# Heavy-chain swaps in an antibody Fv against acetolactate synthase

Target, acetolactate synthase from Desulfobulbus: MNTAILRLTVNNHPGVMLQICGLFARRAFNLEGIFCNAIDQGATSCIWLTVDETDKLEQVIKQLAKLEDVLAIEERDDARARIQEMEALMARIA

Starting Fv: VH: QITLKESGPTLVKPTQTLTLTCTFSGFKFKFYLVADSWIRQPPGKALEWLASIDSFGDTTNNPSLKSRLTVTKDTSKNQVVLTMTNMDPVDTATYYCARSPQKDENRGAFVIWGQGTLVTVSS VL: DIQMTQSPSSLSTSVGDRVTITCRASQDISNYLAWYQQKPGKAPKLLIYAASNLQSGVASRFSGSGSGTDFTFTISSLQPEDVATYFCQQGYSDGLTFGQGTKLEIK

This is the structural model for those sequences.
């Protein structure tokens, strides 16, 4: 039940999602959830990540920060209820 | 709507060590990929950058002052602390903290500033 | 160390006038130039970044131009609330530096 909510702002470039997901895969960390949408008229994307909270979370954030297209990283515990609402909606649409 | 506020002594004696604290408020979540800086302005003179610290604790100091400066960060208190040793009357200035994006999108501009605190160094 | 030279050092003009302030860098800084407004007893406020980009929430009468070594800051029509000191700043090198400032007053 221990998860962390991250909000990334990234350049909307091809391959940025692959770089992010690959980072988690190489570390054998599962992404519990991911929501992505373009913002700023398509120049950037907002990405919400739900990840298992482990002692290595700061190391993952440090690696995300090294990606050229990652512009901002926020740890957003305040968004948990809204993320859960989005997850429930996705399950209902399915 | 992040707010920065400087706090610390307003009067110090020559040779004493100055400790100033910049406190961040307005949001209760962590920001990454930002740098926080200390900048001073002697009365009637230009601004002078002192030191910066990033979200991971890595620091850059003004080379002309670097042996006197230490910048630390306490993320649990949302604080950045400047320690400046061996104060002299020429160090009398208003001291500001400021925040900038760590990535190069703003070309090194300081986007958010505290209100400043005047520190007077005299006997 | 990159020296930033502003001119004029002070300027007195009338409401509605066009104001031009220049900033010269001692070496090429590309577009790593910011402009700030500072009112007495207040912190600097960022107006222009990357030489020509208007900061969010800043009035459109403020503008900047230039690249390399020569930069210009313009107020298209001076307003009473624009009385302040204006500074340029280079963000190119690890040792950030500021201009000495231009004090703007109304006649």
């Amino acid at each position: 039940m221990n998860t962390a909510i991250l909000r990334l702002t990234v350049n909307n470039h091809p391959g940025v999602m692959l770089q992010i997901c690959g980072l988690f895969a190489r570390r054998a960390f599962n992404l519990e959830g991911i929501f992505c949408n373009a913002i700023d008229q398509g120049a950037t994307s907002c990405i919400w990540l739900t990840v298992d909270e482990t002692d290595k979370l700061e190391q993952v954030i440090k690696q995300l920060a090294k990606l050229e297209d990652v512009l901002a990283i926020e740890e957003r515990d305040d968004a948990r209820a809204r993320i859960q609402e989005m997850e429930a909606l996705m399950a209902r649409i399915a | 709507q992040i707010t920065l506020k400087e706090s610390g002594p307003t009067l110090v004696k020559p040779t004493q060590t100055l400790t100033l604290t910049c406190t961040f408020s307005g949001f209760k979540f962590k920001f990454y990929l930002v740098a926080d800086s200390w900048i001073r302005q002697p009365p009637g003179k230009a601004l002078e950058w002192l030191a910066s610290i990033d979200s991971f604790g890595d620091t850059t100091n003004n080379p002309s002052l670097k042996s006197r400066l230490t910048v630390t960060k306490d993320t649990s208190k949302n604080q950045v602390v400047l320690t400046m040793t061996n104060m002299d009357p020429v160090d009398t200035a208003t001291y500001y903290c400021a925040r900038s994006p760590q990535k190069d999108e703003n070309r090194g501009a300081f986007v958010i500033w505290g209100q400043g605190t005047l520190v007077t160094v005299s006997s | 160390d990159i020296q930033m030279t502003q001119s004029p050092s002070s300027l007195s003009t009338s409401v509605g006038d066009r104001v031009t302030i220049t900033c010269r860098a001692s070496q090429d800084i590309s577009n790593y130039l910011a402009w700030y407004q500072q009112k007495p007893g207040k912190a600097p406020k960022l107006l222009i970044y990357a030489a020509s980009n208007l900061q969010s929430g800043v009035a459109s009468r403020f503008s900047g131009s230039g690249s390399g070594t020569d930069f210009t800051f313009t107020i298209s029509s001076l307003q009473p609330e624009d009385v302040a000191t204006y500074f340029c700043q280079q963000g190119y090198s690890d040792g950030l530096t500021f201009g000495q400032g231009t004090k703007l007053e109304i006649k």

The site comprised a helical face of the target (E58, I61, K62, A65), a strand (L71 to E75) and adjoining loop residues (L67, E68, V70, R76). The starting Fv met it through heavy residues 29 to 33 in CDR-H1, heavy F56 in CDR-H2 and heavy K103 in CDR-H3. Residues were numbered sequentially along each chain, not by an antibody scheme. All structures were predicted, and every outcome was computed from them rather than measured.

## The CDR loops along the strand and helix

Trial 1 applied heavy F31M and Y32S to the starting Fv, the current lead. F31 had rested against target E74, while Y32 had touched target I61 and I73 and hydrogen-bonded to E75 and the I73 backbone. The modelled interaction got weaker. No reliable binding pose emerged; losing two aromatic rings probably removed useful packing, but their roles could not be separated.

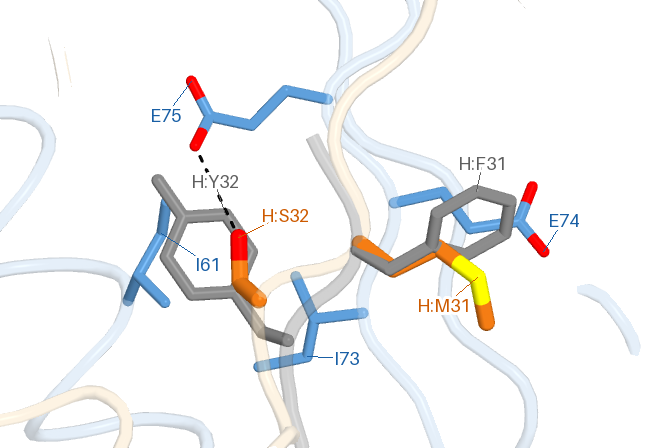
Heavy Y32S and F31M near target I61, I73, E74 and E75, with old side chains gray, new ones orange and target residues blue. Dashes in these pictures mark polar contacts in a single prediction; the text follows the consensus of the predictions, so the two can differ.

Trial 2 combined heavy Y32F, at the tyrosine bonded to target E75, with heavy K103Q. The lysine had hydrogen-bonded to the backbone of target A65, L67 and V70 and lain against L71. The pair weakened the modelled interaction, and the Fv could not be placed with confidence. Phenylalanine lacks the hydroxyl and glutamine the charged amine, so either swap may have cost hydrogen bonds.

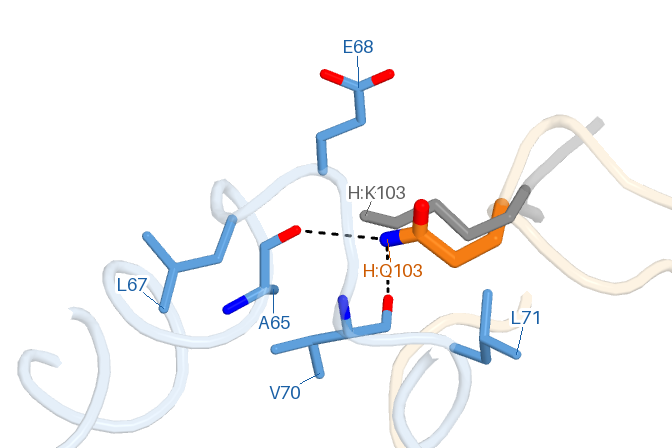
Heavy K103Q beside target A65, L67, V70 and L71.

In trial 3, heavy K30N accompanied heavy F56E. K30 had shared a backbone hydrogen bond with target E75, and F56 had covered target I61, K62 and A65. The modelled interaction was weaker, with no dependable pose. Asparagine can make the same backbone bond, so a carboxylate on the helix's nonpolar patch seemed the likelier cause, although neither swap was isolated.

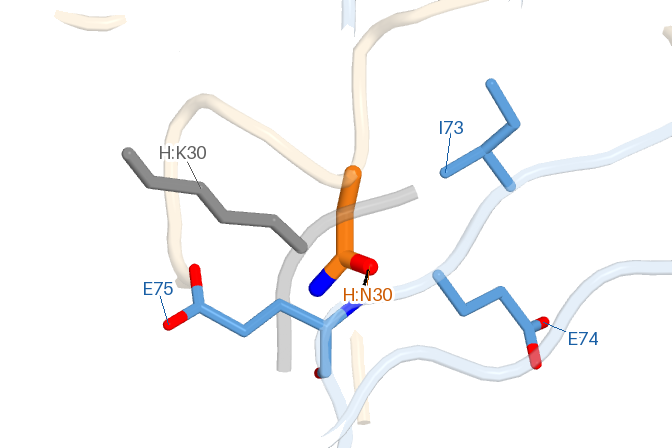
Heavy K30N alongside target I73, E74 and E75.

Trial 4 made the single swap heavy Y32W, where tyrosine had contacted target I61, I73 and E75. The modelled interaction stayed about the same, and the current lead was retained. Tryptophan preserved the packing and both hydrogen bonds and also reached target E58, while heavy L33 lost contact with target V70 and L71. The gain and losses may have cancelled.

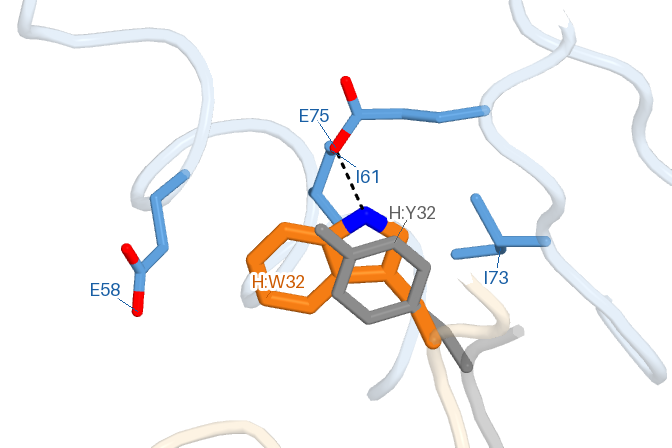
Heavy Y32W among target E58, I61, I73 and E75.

Heavy F56L and K103R followed in trial 5, replacing the ring on the target helix and the amine bonded to the backbone of target A65, L67 and V70. The modelled interaction weakened, leaving the pose uncertain. Both swaps conserved chemical class, which suggested that shape mattered at one or both positions: leucine lacks a flat face, and arginine has a broader tip than lysine.

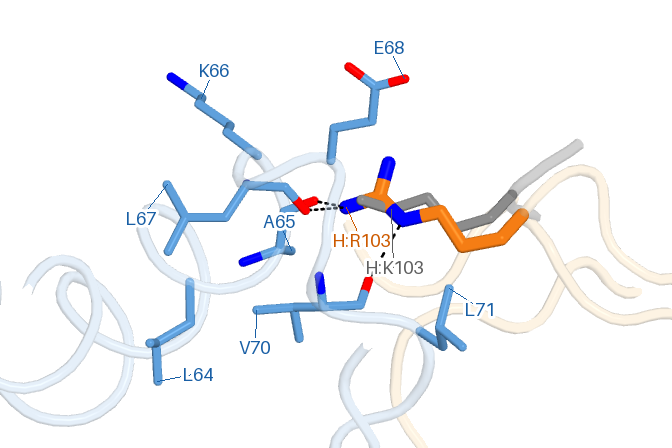
Heavy K103R with target A65, L67, V70, L71 and neighbouring residues.

Trial 6 paired heavy F29N with heavy K103V. F29 had lain against target E74 and R76, and K103 had reached the backbone at the end of the target helix. The result was a weaker modelled interaction without a well-defined pose. Valine's side chain cannot donate hydrogen bonds and asparagine offers less packing surface, so either could have been responsible.

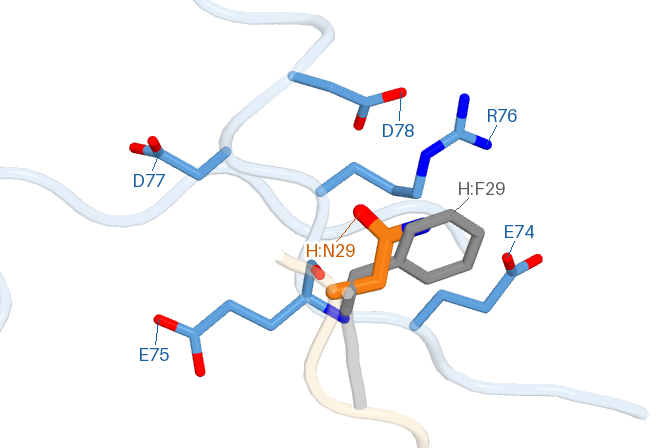
Heavy F29N near target E74, E75 and R76.

Trial 7 tested heavy F56G alone, at the ring that had covered target I61, K62 and A65. The modelled interaction became weaker, and the starting Fv remained the current lead. No new contacts could be trusted. The ring's packing probably helped to seat the Fv, although glycine may also have loosened CDR-H2.

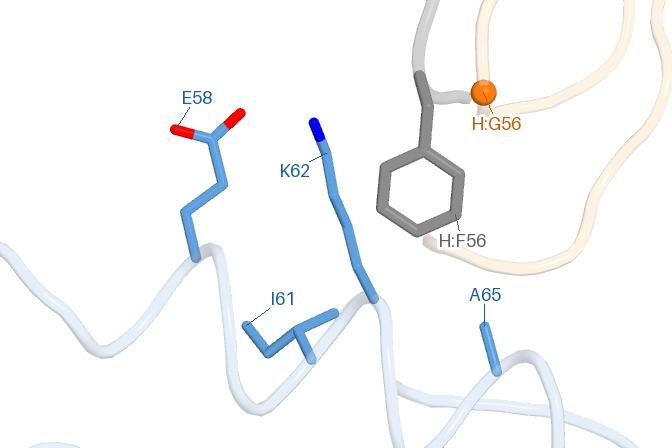
Heavy F56G facing target E58, I61, K62 and A65.

## Around target E74 and L71

Trial 8 introduced heavy F29H and E105R. F29 had contacted target E74 and R76, whereas E105 had only grazed target L71. The modelled interaction got stronger, and this variant became the current lead. H29 kept the ring's contacts and added a hydrogen bond to target E74, heavy Y32 gained packing against target E75, and R105 made no persistent contact. The new bond may have helped, as may the charge reversal near a site with several glutamates, but neither swap could be credited alone.

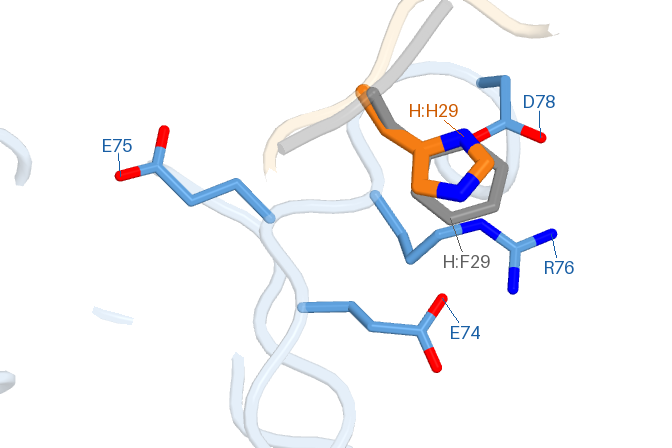
Heavy F29H beside target E74, E75, R76 and D78.

Trial 9 made heavy F31D, replacing the ring that had rested on target E74. This strengthened the modelled interaction, and the swap joined H29 and R105 in the current lead. D31 sat close to the like-charged target E74, a contact that did not explain the gain. Elsewhere, heavy D58 formed a salt bridge with target K62, and heavy K30 lost packing against target E75. A small repositioning that allowed the bridge may have outweighed the repulsion.

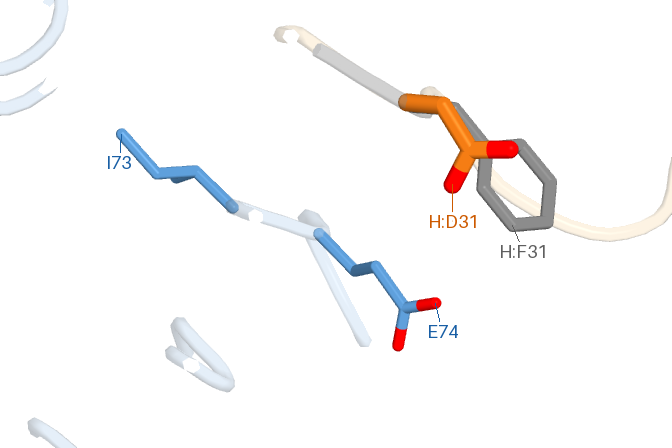
Heavy F31D next to target I73 and E74.

Heavy H29D and K103L made up trial 10. In the current lead, H29 had leaned on target E74 and R76, and K103 had bonded to the backbone just before target L71. The modelled interaction was much weaker, and no credible pose was found. Leucine could not replace the amine's hydrogen bonds, and aspartate may have been repelled by target E74; their shares of the loss remained unknown.

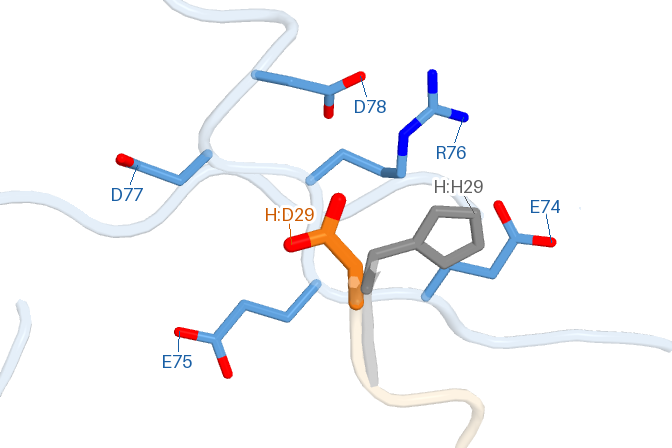
Heavy H29D with target residues E74 to D78.

## CDR-H1 and CDR-H3 across the strand

Trial 11 examined heavy Y32V alone, at the tyrosine that had touched target I61 and I73 and hydrogen-bonded to E75. The modelled interaction weakened sharply. Valine still contacted both isoleucines and kept the backbone bond to target I73, but the bond to E75 disappeared. Heavy F56 also lost contact with target E58, while heavy K30 regained packing on target E75. Given that tryptophan had been tolerated, the position appeared to favor a large ring bearing a hydrogen-bond donor.

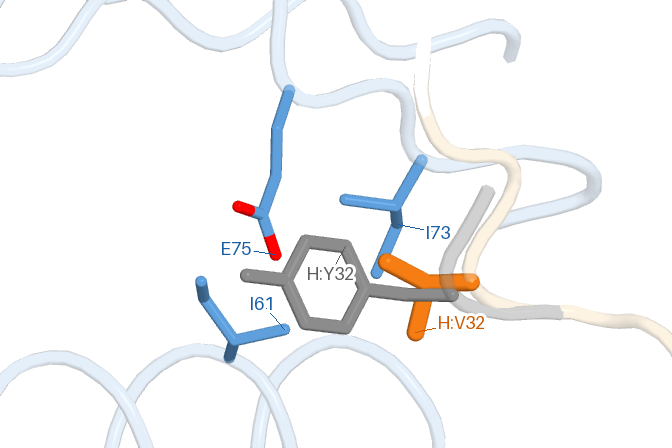
Heavy Y32V among target I61, I73 and E75.

Trial 12 combined heavy H29F, a return to the starting residue, with heavy D104G. H29 had contacted target E74 and R76, and D104 had merely brushed target L71. The modelled interaction grew stronger, and both swaps entered the current lead. F29 and G104 made essentially the same contacts as their predecessors, leaving the gain unexplained. Better ring packing, one fewer negative charge or a more flexible CDR-H3 could each have contributed.

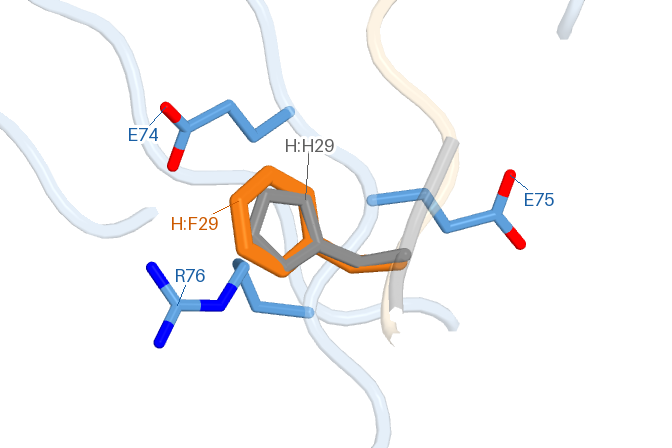
Heavy H29F beside target E74, E75 and R76.

In trial 13, heavy Y32V and K103T replaced the side chains that had hydrogen-bonded to target E75 and to the backbone of target A65, L67 and V70, respectively. A far weaker modelled interaction resulted, with no settled pose. Y32V had already been costly alone, so any further penalty from threonine's short reach could not be established.

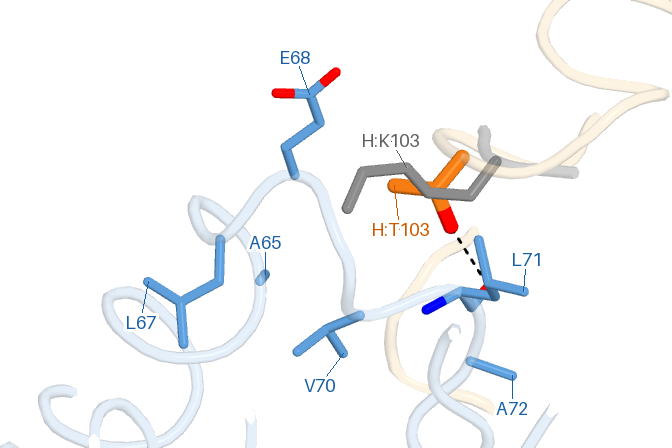
Heavy K103T near target A65, L67, V70 and L71.

Trial 14 brought heavy F29Y and D31E. F29 had lain against target E74 and R76, with D31 near the same glutamate. The modelled interaction was essentially unchanged, so neither swap was carried forward. Both new residues kept their predecessors' neighbours, though heavy L33 lost contact with target L71. Preserving a ring at 29 and an acid at 31 apparently sufficed.

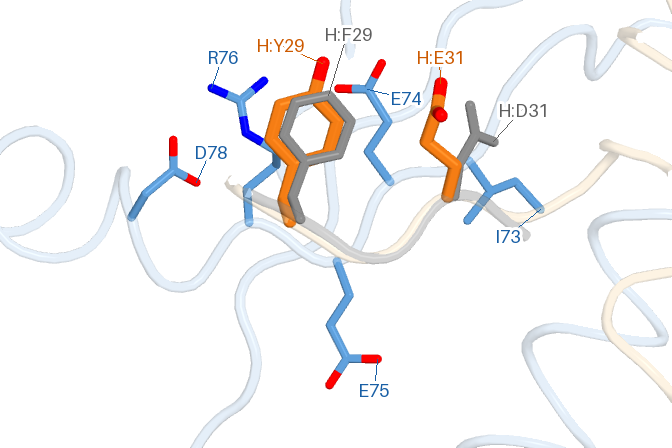
Heavy F29Y and D31E alongside target I73, E74, E75 and R76.

Trial 15 made heavy D31G, at the aspartate that had sat near target E74. The modelled interaction got weaker, and the current lead kept D31. Glycine only skimmed target I73 and E74. Heavy K30 and Y32 gained packing on target E75, but the salt bridge from heavy D58 to target K62 was lost. Since that bridge had appeared with F31D, an acid at 31 may have acted indirectly, by positioning the loops in a way that neither phenylalanine nor glycine did.

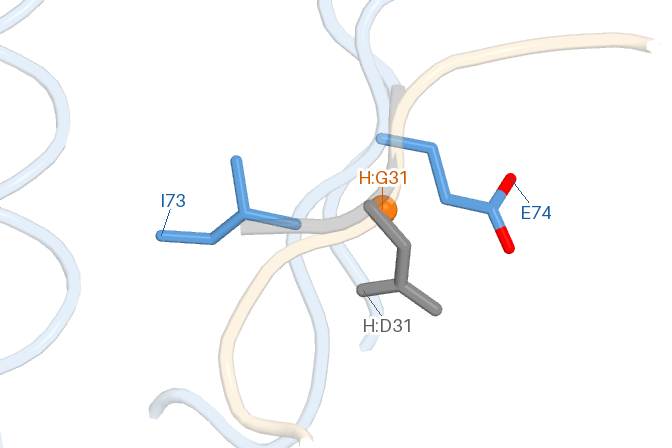
Heavy D31G next to target I73 and E74.

## The whole interface

The best design overall was the variant from trial 12: VH: QITLKESGPTLVKPTQTLTLTCTFSGFKFKDYLVADSWIRQPPGKALEWLASIDSFGDTTNNPSLKSRLTVTKDTSKNQVVLTMTNMDPVDTATYYCARSPQKGRNRGAFVIWGQGTLVTVSS VL: DIQMTQSPSSLSTSVGDRVTITCRASQDISNYLAWYQQKPGKAPKLLIYAASNLQSGVASRFSGSGSGTDFTFTISSLQPEDVATYFCQQGYSDGLTFGQGTKLEIK

It differed from the start by heavy F31D, D104G and E105R. Its modelled interaction was far stronger, although the interface was predicted with only moderate confidence. Salt bridges joined heavy K30 to target E58 and heavy D58 to target K62.

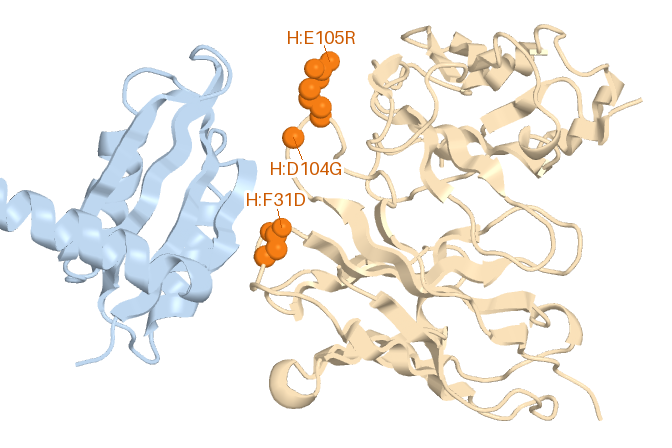
The final complex, with the target pale blue, the Fv pale orange and side chains that differ from the start as orange spheres.

The predictions favored a CDR-H1 paired with the target strand through the backbones of heavy K30 and Y32, with heavy L33 against the nonpolar surface of target A65 and V70 to I73. They preferred an aromatic hydrogen-bond donor, tyrosine or tryptophan, at heavy 32, a ring at heavy 29 against target E74 and R76, and phenylalanine at heavy 56 on the helix. Lysine at heavy 103 appeared well suited to the target's backbone, although it was only ever replaced alongside another swap.

The predictions also favored an acid at heavy 31, accompanied by the heavy D58 salt bridge, and variants lacking the acids at heavy 104 and 105, neither of which was swapped alone. They disfavored small side chains at heavy 32, glycine at heavy 31 or 56, and every combination that removed the ring at heavy 29 or the lysine at heavy 103.